# Shaping a minibinder for a bacterial response regulator

The target comes from a bacterial response regulator with CheY-like receiver, AAA-type ATPase and DNA-binding domains.

Target sequence: MMENKKILIVDDEPPILRLLSQVFTKAGYEVFTAENARDALKIIEENNIMVMFFDLNMPVMNGMELCKRVKSIKPMSIIYAITGYASLFELSECLDVGFEDYFKKPVNVSTLLKTAESAFEKVNRWKKM

The site spans a helix, a strand and adjoining loops, with hydrophobic side chains bordered by charged ones.

Starting binder, 63 residues: QSSDEEELEDELIELVLELARRDGKKARRVLKEWKKEIKKARDPDERRAIIEKYIRKARRELQ

Computed backbone of the complex, before any changes:
Amino acid sequence: MMENKKILIVDDEPPILRLLSQVFTKAGYEVFTAENARDALKIIEENNIMVMFFDLNMPVMNGMELCKRVKSIKPMSIIYAITGYASLFELSECLDVGFEDYFKKPVNVSTLLKTAESAFEKVNRWKKM
Amino acid sequence: QSSDEEELEDELIELVLELARRDGKKARRVLKEWKKEIKKARDPDERRAIIEKYIRKARRELQ
């Protein structure tokens, strides 16, 4: 049973939001998008979303801080980092704040789809316990 | 050169991510130790040597 098929994508670049939204919608997911952390938090409050993808480089509140906040509210959520610049320092911080995995842009569509599938398998297993 | 260091860093990133998927505590420990050493590096040759050291360490932890 796959009742929760909701994905939130947060990125301050509208073309990236459109691309990823199209990819996940075509694969059968219900996709929510936000251009900033404030809008993302409102969407999370209003919807039961367990699988999320955050761009790290956003103004005002970056993806690292957003992940920290969301994990404090929904500790069982599965959140992935997407970055335009990969570094060992950034990776270390991602692991500390609770990102499940970390992807460098441009992100492979096939990888994203497999990632989402794996995430929902975890969510569904956890709900049955 | 900067390109060589970048390739080594990308390799270590991939190894650490693989390690994290198996054992997150080990991955964080590897990065914590790497972080302490890299902050003391004085030039690009030292940075490359440290990254290579941690590539070998991560590979041993993966097997």

Binder helix 1 lies against target Leu88, Leu91 and Tyr102, while helix 2 covers Leu88, Phe89, Leu91 and Ser92. Below, residues numbered 85 and above are the target's, and the rest are the binder's. Each candidate mutates the parent sequence, the best design so far. All structures and binding outcomes are computational estimates, and none has been measured.

## 1. Ile13Leu + Ile38Val

Q: What follows from replacing an isoleucine on each helix?

A: Ile13Leu + Ile38Val is predicted to bind more weakly. Leu13 loses target Ala86 and Ser87, and binder Glu9 releases Leu88, while Val38 still meets Phe89. Neither mutation can be singled out.

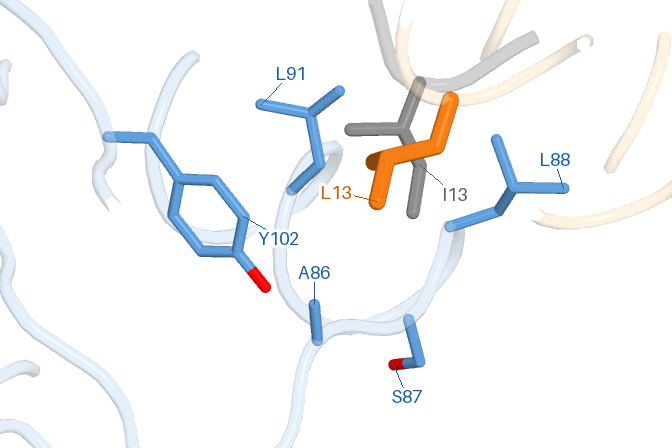
Ile13Leu, with the old side chain gray, the new orange, and target residues including Leu88, Leu91 and Tyr102 blue. Only one of the repeated predictions is pictured each time, with dashes for its possible hydrogen bonds; the text counts only contacts that most of the models share.

## 2. Asp10Glu + Leu31Trp

Q: How do two larger side chains fare?

A: Asp10Glu + Leu31Trp is a far poorer predicted binder, with no reliable placement. In the parent sequence, Asp10 only grazes target Lys104, whereas Leu31 on helix 2 rests against Leu91 and Ser92. Tryptophan may be too bulky there.

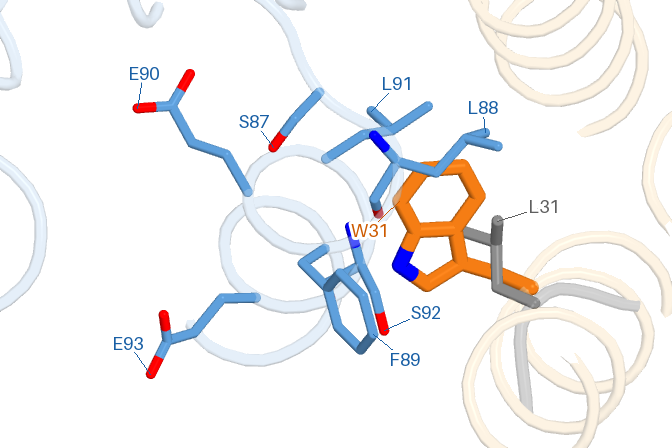
Leu31Trp, overlaid on the parent pose, near target Leu88, Leu91 and Ser92.

## 3. Glu9Asp + Asp10Leu

Q: What if neighbouring acids on helix 1 change?

A: Glu9Asp + Asp10Leu is predicted to be damaging. Glu9 lies against target Ser87 and Leu88 and hydrogen-bonds to the Leu88 backbone, which the shorter aspartate apparently cannot reach. Leu10 merely brushes Ala86 and Lys104.

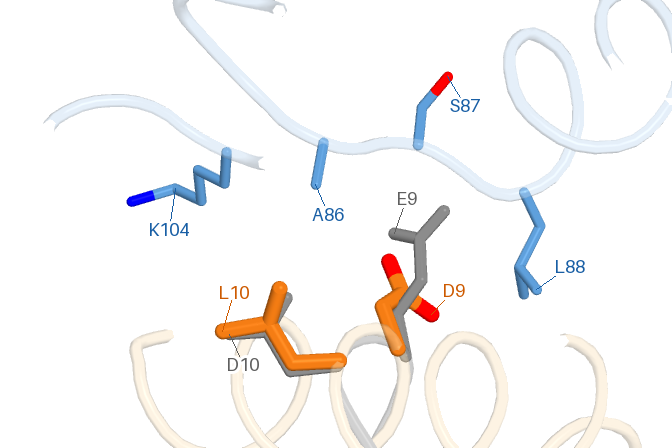
Glu9Asp + Asp10Leu with target Ala86, Ser87, Leu88 and Lys104.

## 4. Ile13Phe + Leu17Tyr

Q: Do aromatic rings suit the middle of helix 1?

A: Ile13Phe + Leu17Tyr is predicted to bind much more weakly. Phe13 trades target Ser87 for Lys104, Tyr17 trades Leu91 for Phe103, and binder Glu9 loses its hydrogen bond. The rings may be too large for the helix to seat well.

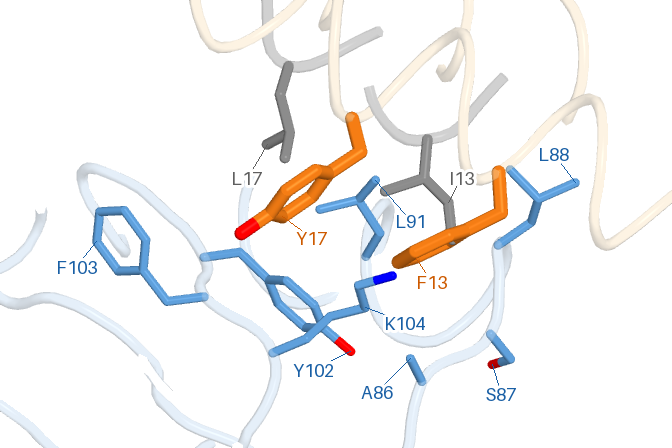
Ile13Phe + Leu17Tyr with target Leu88, Leu91, Tyr102, Phe103 and Lys104.

## 5. Leu12Val + Arg21Lys

Q: Are two conservative swaps on helix 1 equivalent to the originals?

A: Leu12Val + Arg21Lys is predicted to be severely damaging. Leu12 originally touches target Leu88, and Arg21 forms a salt bridge with Asp101. Shorter side chains could compromise both, but the modelled complex is too uncertain to tell.

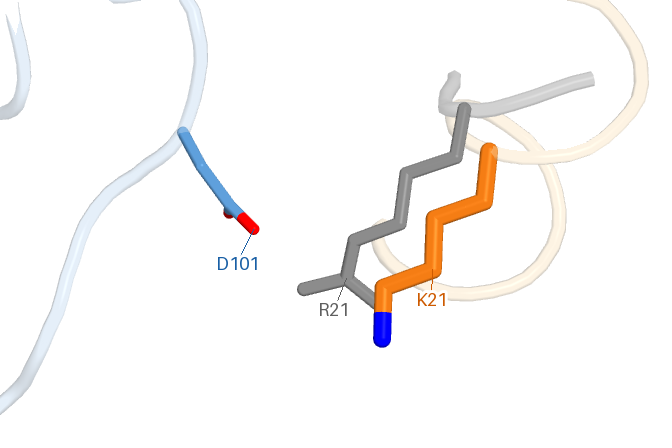
Arg21Lys with target Asp101.

## 6. Arg21His + Arg28Tyr

Q: What happens when rings replace two arginines?

A: Arg21His + Arg28Tyr gives a much poorer predicted binder, whose position is unresolved. Arg28 on helix 2 scarcely reaches target Leu95 and Asp96. Histidine, short and mostly neutral, probably cannot reproduce Arg21's bridge to Asp101, although either mutation could contribute.

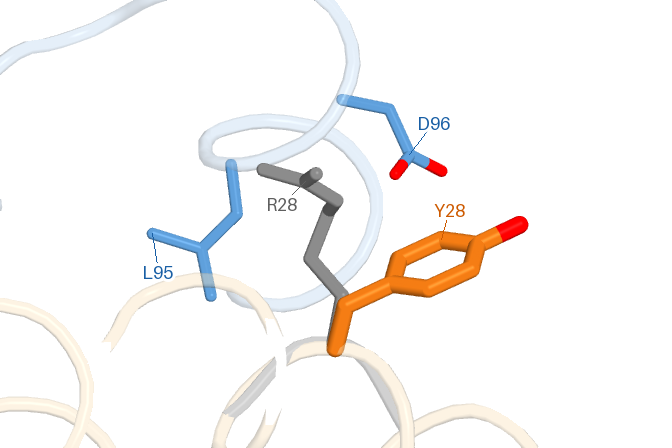
Arg28Tyr, overlaid on the parent pose, near target Leu95 and Asp96.

## 7. Ile13Leu + Leu17Ile

Q: Does side-chain branching matter on helix 1?

A: Ile13Leu + Leu17Ile is predicted to bind more tightly, and both mutations are carried forward. Leu13 keeps target Ala86, Ser87, Leu88 and Leu91 but leaves Tyr102, while Ile17 retains Leu91 and Tyr102. Binder Glu14 gains a salt bridge to Lys104, and Arg21 settles against Asp101.

Rebranching at constant size may seat the helix better. Glu9 releases Leu88 here too, so that loss alone is unlikely to explain candidate 1.

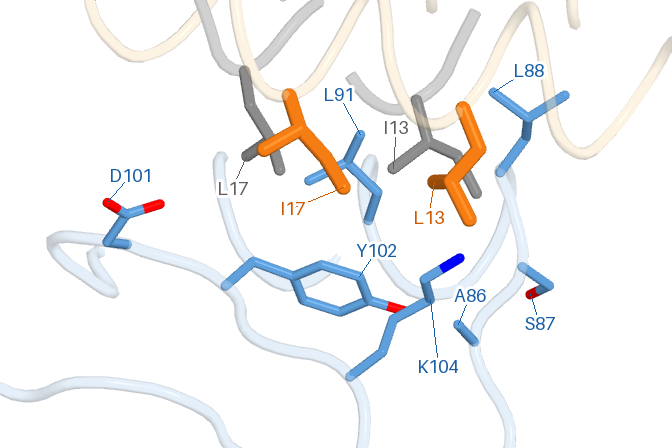
Ile13Leu + Leu17Ile with target Leu88, Leu91, Asp101, Tyr102 and Lys104.

## 8. Glu14Asp

Q: What does shortening this helix 1 acid do?

A: Glu14Asp is predicted to be advantageous and joins the parent sequence. The salt bridge to target Lys104 persists, and binder Arg21 gains a hydrogen bond to the Tyr102 backbone. A shorter, less flexible acid may hold the helix closer to the target strand.

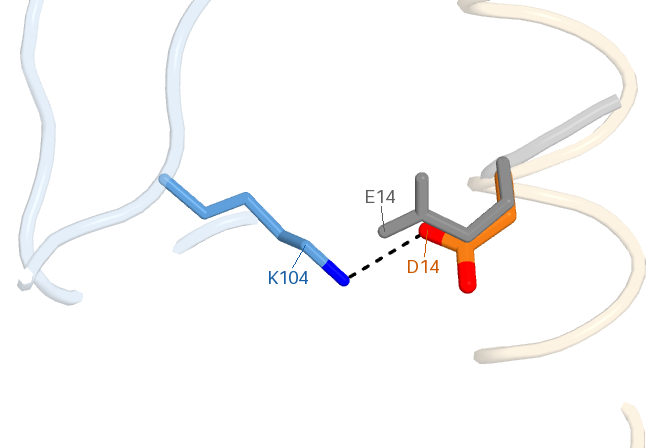
Glu14Asp with target Lys104.

## 9. Lys32His + Trp34Phe

Q: How does helix 2 respond to histidine and a smaller aromatic?

A: Weaker binding is predicted for Lys32His + Trp34Phe. Position 32 has no lasting target contact before or after. Trp34 spans target Leu88 and Phe89, but phenylalanine reaches only Leu88, suggesting that the broad indole ring matters.

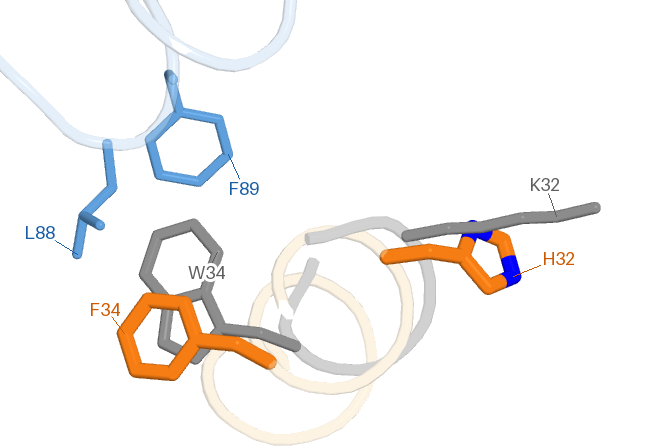
Lys32His + Trp34Phe with target Leu88 and Phe89.

## 10. Val16Met + Gly24Lys

Q: What comes of a longer hydrophobic residue and an added charge?

A: Val16Met + Gly24Lys is a better predicted binder and becomes the parent sequence. Position 16 on helix 1 switches from target Leu91 to Leu88. On helix 2, where glycine has no stable partner, Lys24 lies against Glu100, pairing with its charge and hydrogen-bonding to its backbone.

Binder Arg28 exchanges a hydrogen bond to the Leu95 backbone for a salt bridge with Asp96, and Leu31 leaves Leu88. Matching this acidic edge plausibly helps, though neither mutation is tested alone.

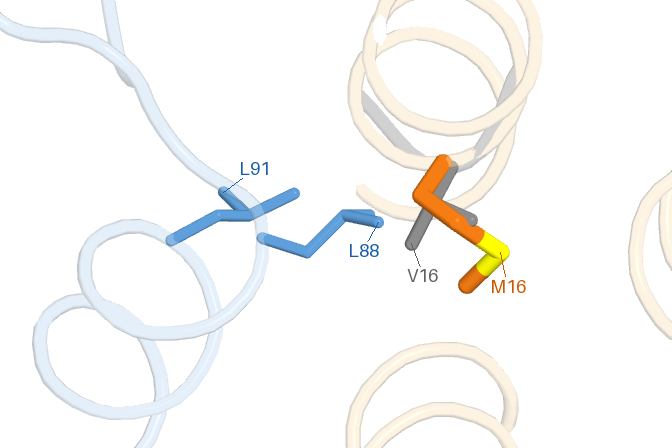
Val16Met with target Leu88 and Leu91.

## 11. Lys35Tyr + Ile38Tyr

Q: Do tyrosines on helix 2 suit target Phe89?

A: Lys35Tyr + Ile38Tyr is predicted to bind more weakly. Tyr35 keeps Phe89 but loses lysine's packing and hydrogen bond with Ser92. Tyr38 gives up isoleucine's contact with Phe89. The rigid rings seem to fit this surface less well.

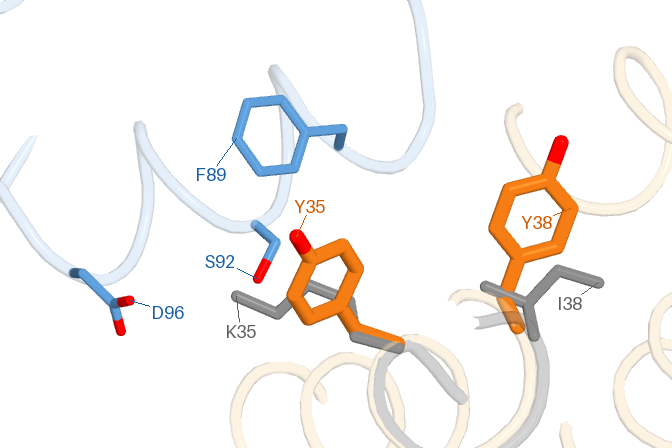
Lys35Tyr + Ile38Tyr with target Phe89, Ser92 and Asp96.

## 12. Arg28Asn + Trp34Gly

Q: What if two large helix 2 residues shrink?

A: Arg28Asn + Trp34Gly is predicted to be highly damaging. Asn28 still touches target Leu95 and hydrogen-bonds to Asp96, whose salt bridge passes to binder Lys32. Gly34 abandons Leu88 and Phe89 and may also loosen the helix. This echoes candidate 9, although neither isolates position 34.

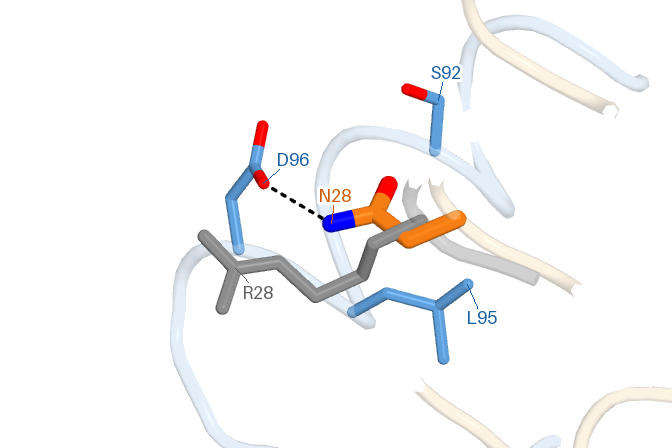
Arg28Asn with target Ser92, Leu95 and Asp96.

## 13. Leu13Lys

Q: How does a positive charge fare at this helix 1 position?

A: Leu13Lys is a far poorer predicted binder. Lysine hydrogen-bonds to the target's Ala86 backbone but loses Ser87 and Leu91, and binder Met16 leaves Leu88. Placing a charge among hydrophobic residues probably costs more than the new bond returns.

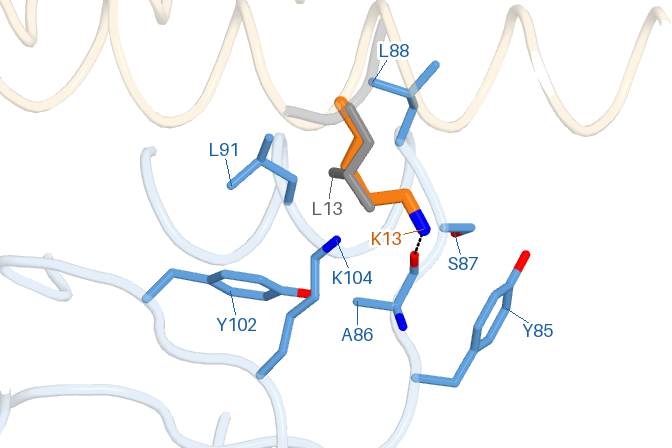
Leu13Lys with target Ala86, Ser87, Leu88 and Leu91.

## 14. Arg21Pro

Q: What does proline do in helix 1?

A: Arg21Pro is predicted to be damaging. Proline touches target Asp101 but loses the salt bridge and the Tyr102 hydrogen bond, a likely cause. Binder Ile17 also leaves Leu91, and Lys24 shifts its backbone partner from Glu100 to Phe99.

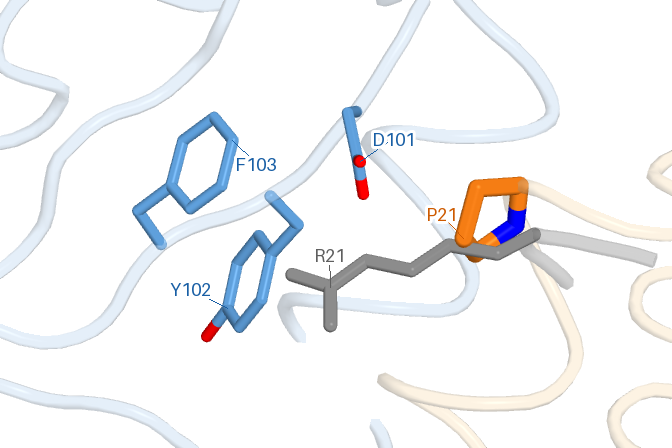
Arg21Pro with target Asp101, Tyr102 and Phe103.

## 15. Arg21Ile

Q: How does a branched hydrophobic residue do there?

A: Much weaker binding is predicted for Arg21Ile. Isoleucine hardly reaches target Asp101 and makes neither of arginine's polar interactions, while Ile17 again loses Leu91. Proline's retained packing on Asp101 might explain its milder result.

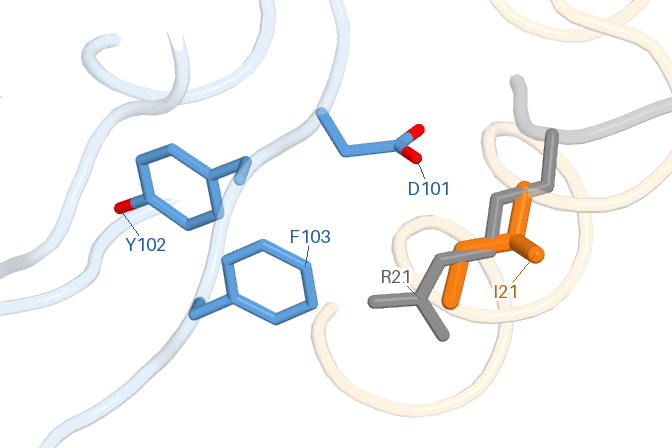
Arg21Ile with target Asp101, Tyr102 and Phe103.

## 16. Lys32Glu

Q: What does reversing a charge on helix 2 do?

A: Lys32Glu is predicted to be tolerated, about level with the parent sequence, and is not kept. Lysine only skims target Asp96, and glutamate puts a like charge near it. Binder Lys24 loses its Glu100 salt bridge while Leu31 regains Leu88, changes that may offset each other.

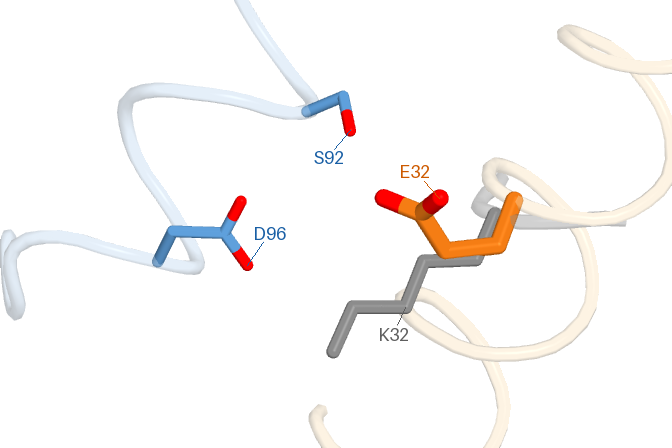
Lys32Glu with target Ser92 and Asp96.

## What this target asks of a binder

The best design carries Ile13Leu + Glu14Asp + Val16Met + Leu17Ile + Gly24Lys. It is a far better predicted binder than the start, with a confidently modelled interface.

Final sequence: QSSDEEELEDELLDLMIELARRDKKKARRVLKEWKKEIKKARDPDERRAIIEKYIRKARRELQ

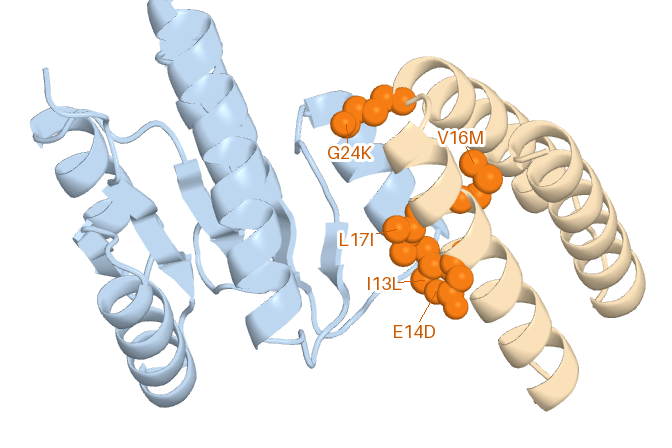
The final complex, with the target pale blue, the binder pale orange and the mutated side chains as orange spheres.

The predictions favor an aliphatic centre, with binder Leu12, Leu13, Met16, Ile17 and Leu31 covering the patch around target Leu88, Leu91 and Tyr102. Alongside, broad Trp34 spans Leu88 and Phe89, Ile38 meets Phe89, and Lys35 hydrogen-bonds to Ser92.

Around that centre they favor complementary charges: short Asp14 for target Lys104, Lys24 for Glu100, Arg28 for Asp96, and especially Arg21 for Asp101 and the Tyr102 backbone.

Single mutations argue against lysine at position 13 and against replacing Arg21 with a nonpolar residue. Paired mutations, less conclusively, argue against shrinking Trp34 or placing aromatic rings at positions 13, 17, 31, 35 and 38.